This site on the iron-sulfur cluster assembly accessory protein asks an antibody to handle mixed chemistry: exposed hydrophobic side chains lie alongside a glycine-rich loop and several charged groups, which are costly to take out of water without a partner.

The target sequence is: MSIKVTDNAFKRVDELIKLESNPSLVLRVVVDGGGCSGFVYNYALVSSNDITKDDCIIEKDNIKVVIDEISQQLMVDCIIDFIEELGSSYFEIRNPLAKNKCGCGNSFSV

The starting antibody Fv is: VH: QVQLVQSGAEVKKPGASVKVSCKASGYTFTFYFMHWVRQAPGQGLEWMGYIFAYIDITKYNEKFKGKATMTSDTSASTAYMELSSLRSDDTAVYYCARPKHNKRAGLYWGQGTTVTVSS VL: DIVMTQSPSTLSASVGDRVTITCKASQSIRYPPAWYQQKPGKAPKLLISDASTLESGVPSRFSGSGSGTEFTLTISSLQPDDFATYFCQQLHLYVLTFGQGTKLEIK

Co-folded model of the target and the binder:
């Protein structure tokens, strides 16, 4: 039951925090219901004061990614990555168990 | 269209139990929390707890632990709430409610089930 | 526990009036509240989500605003159908808390 964050994703979070000029920010990742099509991922920079004891904290070089207790259970063994392609850049959630069909955007279905 | 259709009104004697049902349609049942909320006569709204069928978890307001039991039947897209050892102060309207988004405020409500406990 | 305190508890007004209902959180809340209308014998109806987002089918005379700990519901020109009880509601760590309600009565 582990969630991983790639070096590319941590690097992007660091860039976003610096753009906001607020070193106390962390990236919060949330899984929410998306109507009849499945679950969706939401990403937000939030104050480190928003962190609770039930959050999962994934940290590298003082950059934190936090995931609430219920979202953790929907993200078992997922990998949070940041993808840069020609013409686009985005955070992607991958499920290693469904690696040919891993969700790569803001939504996934079962 | 999201629809939550609850079972009909119940009249019970003290000490009995009651099981209220909430049948969901218009969405995938397991993707959303189902909250239960009570409203005593002339009173405000009081959160009782939730069930989230996708990972089979429940949470109860401490006030209702031991009083309420929340379950679901995913194949029937139906949530249940059972009240045990009924007392006259359990007389209320009981609502099921599905959040618009699981982690944000905002609910779509069932029509309510009136439970009356009297001797 | 976050407490949501509504004011006023009862409001008397006439058709055409502008009315404002306030909901105050006991501490800053992460996700903005929702507002509901409830008529006697009926379930609450969602009017506004995220403090200011008007739900589909809700008349434009309803609006919401606020941030931090203080939020308002405004009806710009009161109509006969608007006499009801109004509730605010917040969510924190998947737990719901409701304001105590504001009864809007015809004057």
């Amino acid at each position: 039951m582990s969630i991983k964050v790639t070096d590319n994703a941590f690097k992007r979070v660091d860039e976003l925090i610096k753009l906001e000029s607020n070193p106390s920010l962390v990236l919060r990742v949330v899984v929410d219901g998306g109507g009849c099509s499945g679950f969706v991922y939401n990403y937000a920079l939030v104050s480190s004061n928003d962190i609770t004891k039930d959050d999962c904290i994934i940290e590298k070089d003082n950059i934190k990614v936090v995931i609430d207790e219920i979202s953790q259970q929907l993200m078992v063994d997922c990998i949070i990555d940041f993808i840069e392609e020609l013409g686009s850049s985005y955070f992607e959630i991958r499920n290693p168990l469904a690696k040919n069909k891993c969700g790569c955007g803001n939504s996934f279905s079962v | 269209q999201v629809q939550l259709v609850q079972s009909g009104a119940e009249v019970k004697k003290p000490g009995a139990s009651v099981k209220v049902s909430c049948k969901a349609s218009g969405y995938t049942f397991t993707f959303y929390f189902m909250h239960w909320v009570r409203q005593a006569p002339g009173q405000g709204l009081e959160w009782m707890g939730y069930i989230f069928a996708y990972i089979d978890i429940t949470k109860y307001n401490e006030k209702f632990k031991g009083k309420a039991t929340m379950t679901s039947d995913t194949s029937a897209s139906t949530a249940y709430m059972e009240l045990s050892s009924l007392r006259s102060d359990d007389t209320a309207v009981y609502y099921c409610a599905r959040p618009k988004h699981n982690k944000r405020a905002g609910l779509y409500w069932g029509q309510g089930t009136t439970v009356t406990v009297s001797s | 526990d976050i407490v949501m305190t509504q004011s006023p508890s009862t409001l008397s007004a006439s058709v055409g009036d502008r009315v404002t209902i306030t909901c105050k959180a006991s501490q800053s809340i992460r996700y903005p509240p929702a507002w509901y209308q409830q008529k006697p014998g009926k379930a609450p109806k969602l009017l506004i989500s995220d403090a200011s987002t008007l739900e589909s089918g809700v008349p434009s005379r309803f609006s919401g605003s606020g941030s931090g700990t203080e939020f308002t519901l405004t009806i710009s020109s009161l109509q006969p159908d608007d006499f009801a009880t109004y509730f605010c509601q917040q969510l924190h760590l998947y737990v719901l808390t409701f304001g105590q309600g504001t009864k809007l009565e015809i004057k």

Nothing here is measured in a lab: every structure and every effect comes from computational prediction. Binder residues carry HC or LC for the heavy or light chain, and residues without a prefix belong to the target. Numbering is sequential along each chain, not by an antibody scheme. Each trial is compared with the parent, meaning the best design so far.

## Trial 1: HC Y32S and LC R30N

HC Y32 in CDR-H1 rests against G33, while LC R30 in CDR-L1 touches V46 and sits near the like-charged R28. Swapping them for serine and asparagine is predicted to be neutral, so the parent stays. HC S32 has no steady contact, and LC N30 hydrogen bonds to D50. Either both swaps matter little, or a loss at one offsets a gain at the other.

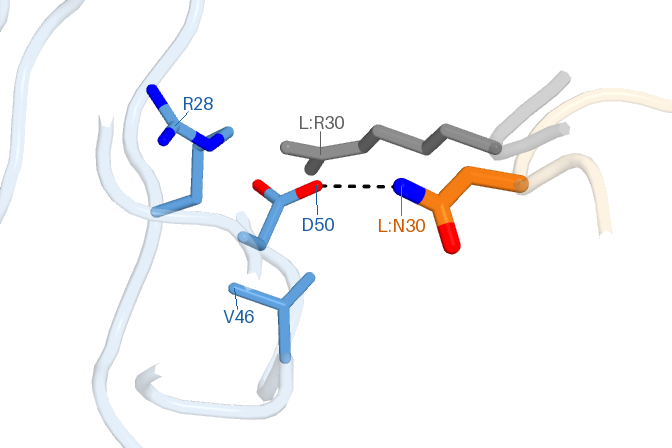
LC R30N beside R28, V46 and D50, with the old side chain gray, the new one orange and target residues blue. Throughout, dashed lines are the polar contacts of just the one model drawn; the text goes by what most predictions agree on, which may be fewer bonds.

## Trial 2: LC Y94H

In CDR-L3, LC Y94 hydrogen bonds to D68 and lies against both D68 and I70. With histidine there, predicted binding is much weaker. The variant cannot be placed reliably on the target, so its contacts are unknown. The shorter, more polar histidine probably cannot reach D68 and cover I70 as tyrosine does.

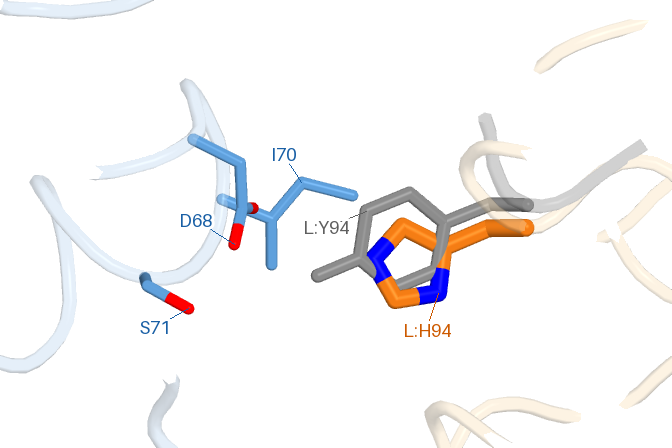
LC Y94H laid onto the parent's pose, with D68, I70 and S71.

## Trial 3: HC F31Y and HC I57L

HC F31 in CDR-H1 covers G38 and F39, and HC I57 in CDR-H2 touches I70. These two conservative swaps leave predicted affinity about the same, and neither is kept. HC Y31 retains the old contacts and adds S109, while HC L57 still meets I70. Similar side chains appear to be doing similar jobs.

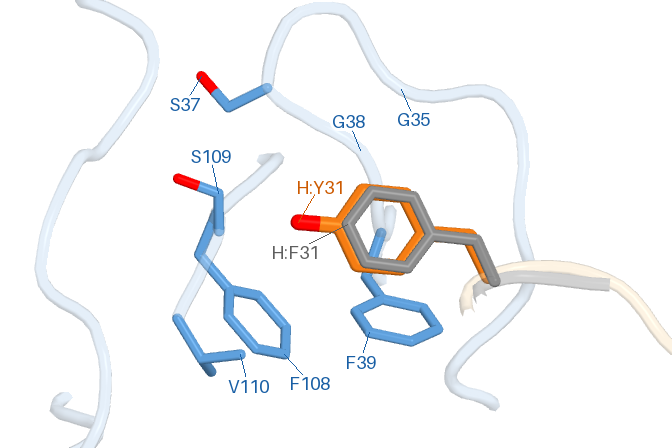
HC F31Y with nearby target residues, including G38, F39 and S109.

## Trial 4: HC F31M

Methionine replaces the HC F31 ring that lies over G38 and F39. The variant is a poorer predicted binder. Its modelled position is uncertain, but the result suggests that hydrophobicity alone is insufficient here. A flat, rigid ring may fit against glycine backbone better than a flexible chain.

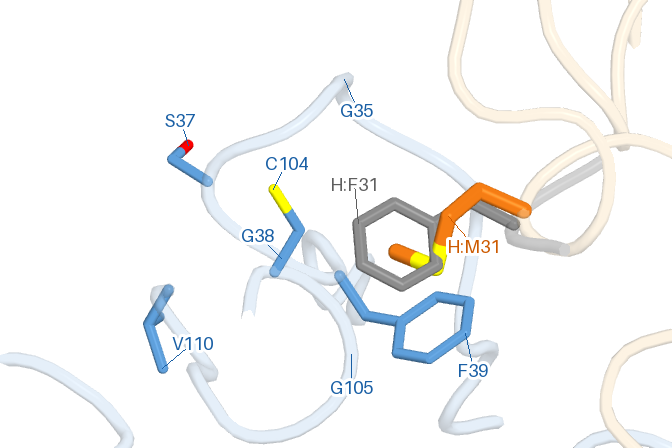
HC F31M among target residues including S37, G38, F39 and V110.

## Trial 5: HC Y54A and HC I55Y

These swaps are neighbours in CDR-H2, where HC Y54 contacts F39, L74 and V110, and HC I55 leans on the helix residue Q73. Predicted affinity decreases sharply, and no dependable pose emerges. Alanine could leave the hydrophobic patch uncovered, and the new tyrosine could crowd the helix, but this trial cannot separate the two.

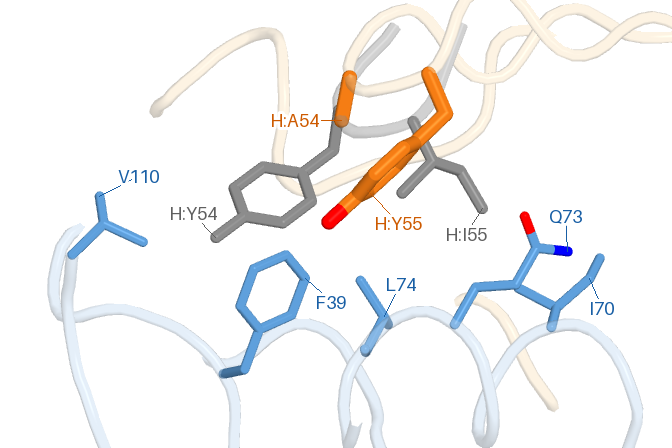
HC Y54A and HC I55Y laid onto the parent's pose, with F39, I70, Q73, L74 and V110.

## Trial 6: HC F31D and HC H101N

HC F31 sits on G38 and F39, whereas HC H101 in CDR-H3 only grazes D32 and G33. The double swap is computed to be strongly unfavorable, with a complex too uncertain to read for contacts. Putting a carboxylate against a nonpolar surface is a plausible cause, though losing the histidine may also contribute.

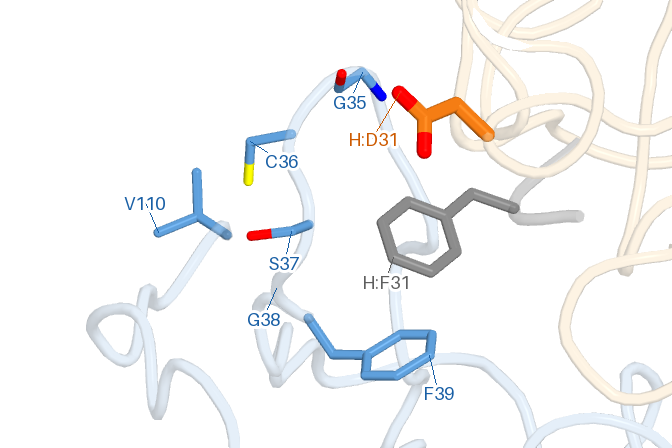
HC F31D with surrounding target residues, including S37, G38 and F39.

## Trial 7: HC F33L

HC F33 in CDR-H1 is one of several side chains gathered around I70 on the target helix. Leucine is predicted to be deleterious here. There is no trustworthy pose to inspect, but the smaller, branched side chain likely covers I70 less well than the ring.

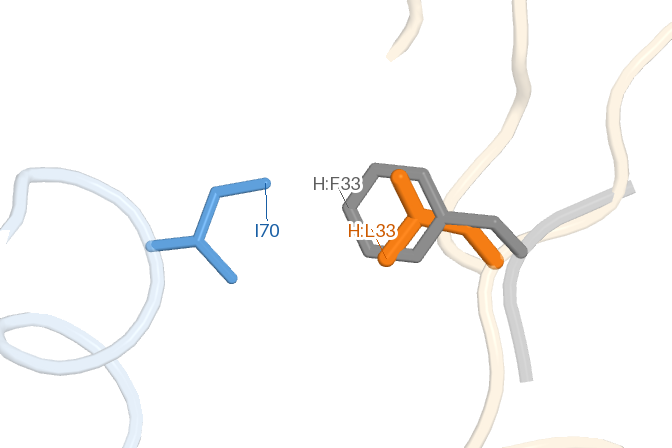
HC F33L next to I70.

## Trial 8: HC Y50Q

HC Y50 in CDR-H2 makes only glancing contact with I70. Predicted binding is weaker with glutamine, and the binding geometry becomes uncertain. So slight a contact does not explain the loss. The tyrosine may help position neighbouring binder residues.

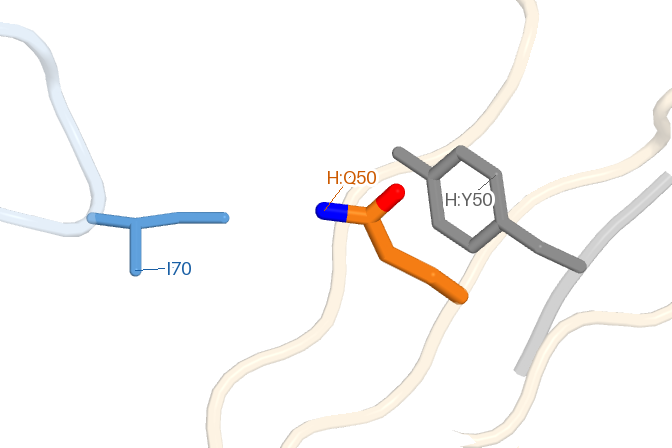
HC Y50Q shown with I70.

## Trial 9: HC Y54V

This time HC Y54, which spans F39, L74 and V110, changes alone. Valine makes a far poorer predicted binder, with no well-defined placement on the target. Although hydrophobic, it is probably too short to bridge those residues, a reading that also fits the alanine variant in trial 5.

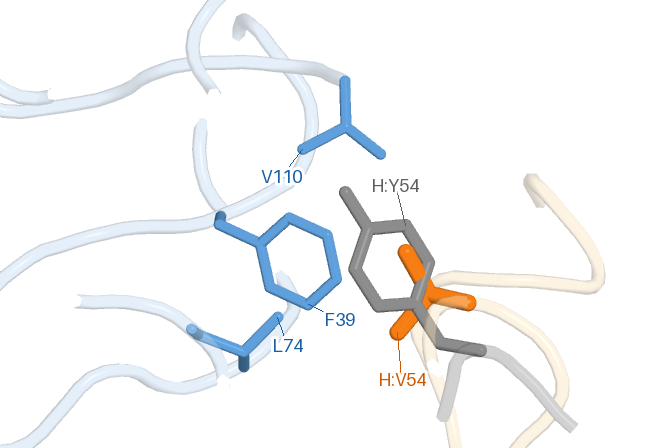
HC Y54V facing F39, L74 and V110.

## Trial 10: HC I55N

Asparagine, similar in size but polar, takes the place of HC I55 against Q73. Predicted affinity decreases greatly, and the new contacts cannot be assigned. A likely reading is that this position needs compact nonpolar packing. Q73 has a polar tip, but its methylene groups can offer that kind of surface.

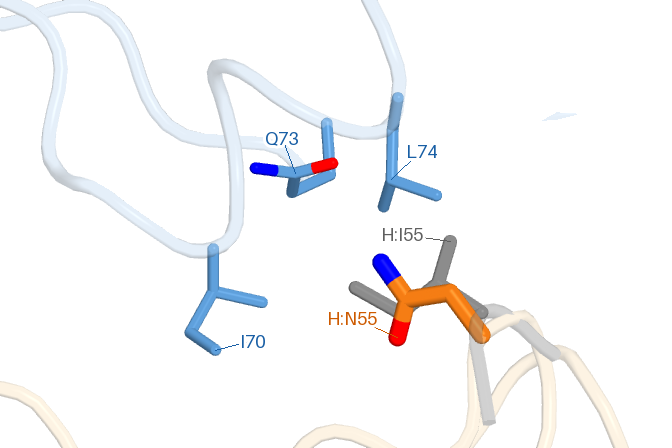
HC I55N alongside I70, Q73 and L74.

## Trial 11: HC F31Y

The tyrosine swap from trial 3 now appears alone, at the ring covering G38 and F39. It is predicted to be neutral, and the starting design remains the parent. HC Y31 keeps both contacts. Taken with the methionine and aspartate variants, this suggests that the aromatic ring matters and the hydroxyl is merely tolerated.

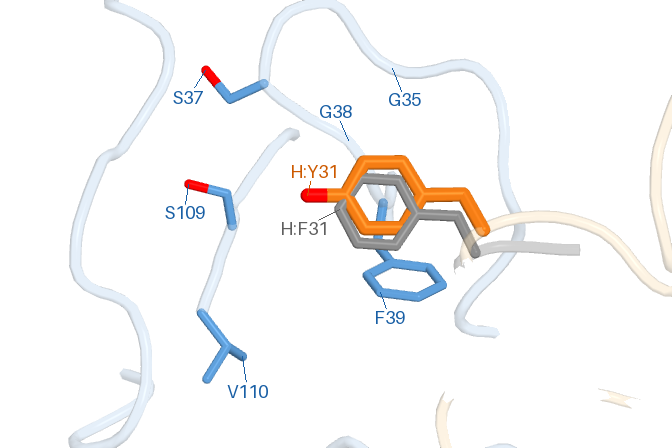
HC F31Y near target residues including S37, G38, F39 and V110.

## Trial 12: HC K103D

HC K103 in CDR-H3 touches V30 and forms a salt bridge with D68, but also lies near the positive R28. Reversing its charge is predicted to be beneficial, and this variant becomes the parent.

HC D103 contacts V30 and D32 and hydrogen bonds to N42. The salt bridge is gone, and the new carboxylate has a like-charged neighbour of its own in D32. Relief from R28 repulsion, together with the new hydrogen bond, apparently outweighs both costs. A salt bridge has to be judged along with the other charges around it.

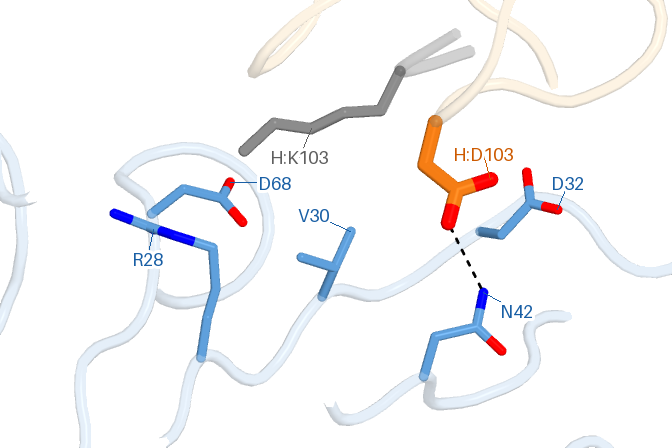
HC K103D amid R28, V30, D32, N42 and D68.

## Trial 13: HC Y54F

In the current parent, HC Y54 contacts F39 and L74. Predicted affinity increases when its hydroxyl is removed, so the swap is carried forward. HC F54 reaches L97 and V110 as well as the old partners, and HC F31 also gains contact with V110. Phenylalanine probably suits this patch because it keeps the reach that valine and alanine lack, with no hydroxyl to desolvate.

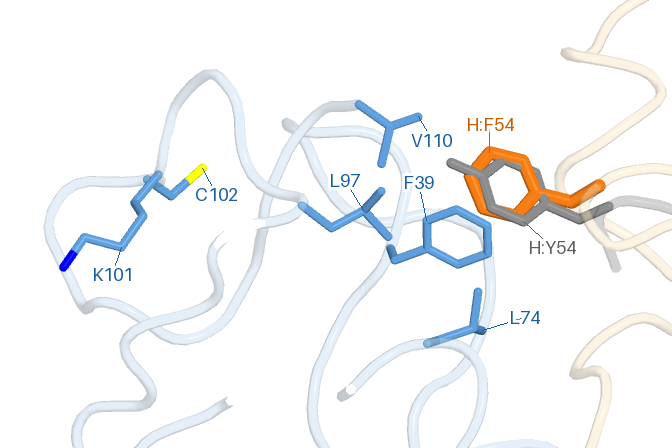
HC Y54F with target residues including F39, L74, L97 and V110.

## Trial 14: HC I57T and LC L93N

HC I57 now only brushes I70 and Q73, while LC L93 in CDR-L3 rests on T52. Making both more polar is computed to be favorable, and both swaps join the parent.

HC T57 skims I70, and LC N93 has only faint contact with T52, D54 and D68. Elsewhere, HC F31 gains S37 and HC I55 gains I70. The swapped residues' own contacts explain little. Polar side chains at the rim may let the interface settle more closely, but neither swap can be credited separately.

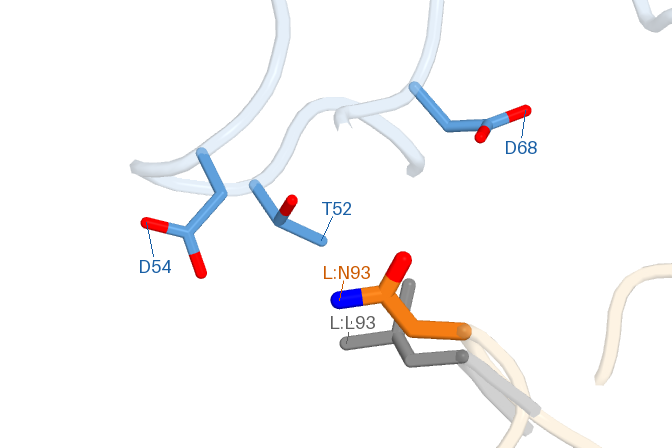
LC L93N beside T52, D54 and D68.

## Trial 15: HC N102Y

HC N102 in CDR-H3 makes a backbone hydrogen bond with D32. Tyrosine gives weaker predicted binding, so the parent is retained. HC Y102 keeps that bond and adds packing against V31, D32, G33 and F39, but HC F52 loses F39 and HC D103 loses V30. The bulky ring seems to gain its contacts by disturbing more useful ones.

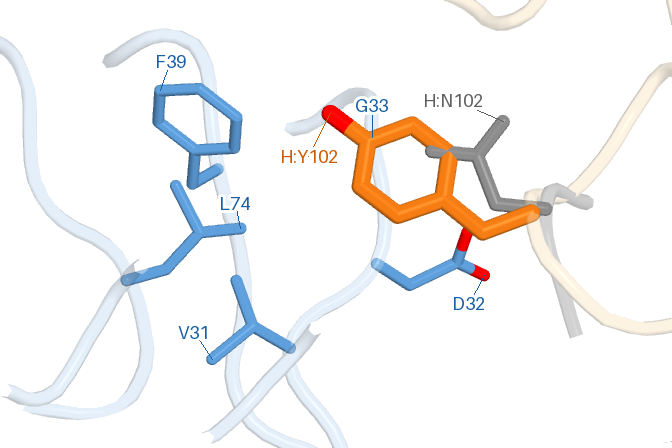
HC N102Y with V31, D32, G33, F39 and L74.

## The best design and what the target wants

The best design is the parent from trial 14, carrying HC Y54F, HC I57T, HC K103D and LC L93N. Its predicted binding is much stronger than that of the start, and its interface is modelled with confidence.

Its sequence is: VH: QVQLVQSGAEVKKPGASVKVSCKASGYTFTFYFMHWVRQAPGQGLEWMGYIFAFIDTTKYNEKFKGKATMTSDTSASTAYMELSSLRSDDTAVYYCARPKHNDRAGLYWGQGTTVTVSS VL: DIVMTQSPSTLSASVGDRVTITCKASQSIRYPPAWYQQKPGKAPKLLISDASTLESGVPSRFSGSGSGTEFTLTISSLQPDDFATYFCQQLHNYVLTFGQGTKLEIK

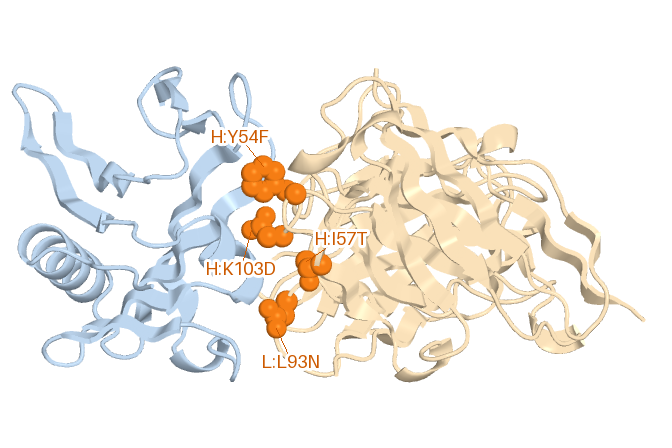
The whole final complex, with the target pale blue, the binder pale orange and side chains that differ from the start as orange spheres.

The predictions favor an aromatic core. That means phenylalanine or tyrosine at HC 31 over G38 and F39, and phenylalanine at HC 54 across F39, L74, L97 and V110. Around I70 they favor HC F33, the nonpolar HC I55, HC Y50 despite its light contact, and LC Y94, which also hydrogen bonds to D68. HC F52 bridges F39, I70 and L74 in the model, though no swap tests it.

On the polar side, they favor aspartate over lysine at HC 103 and asparagine over tyrosine at HC 102, with HC H101 and HC N102 both hydrogen bonding to D32. Threonine at HC 57 and asparagine at LC 93 are favored as a pair. LC R30 forms a salt bridge with D50 in the final model, although replacing it together with HC Y32 in the start is predicted to be neutral.

The predictions argue against trading core rings for smaller or non-aromatic side chains, making HC 55 polar, placing a positive charge at HC 103 near R28, and adding bulk at HC 102 at the expense of neighbouring contacts.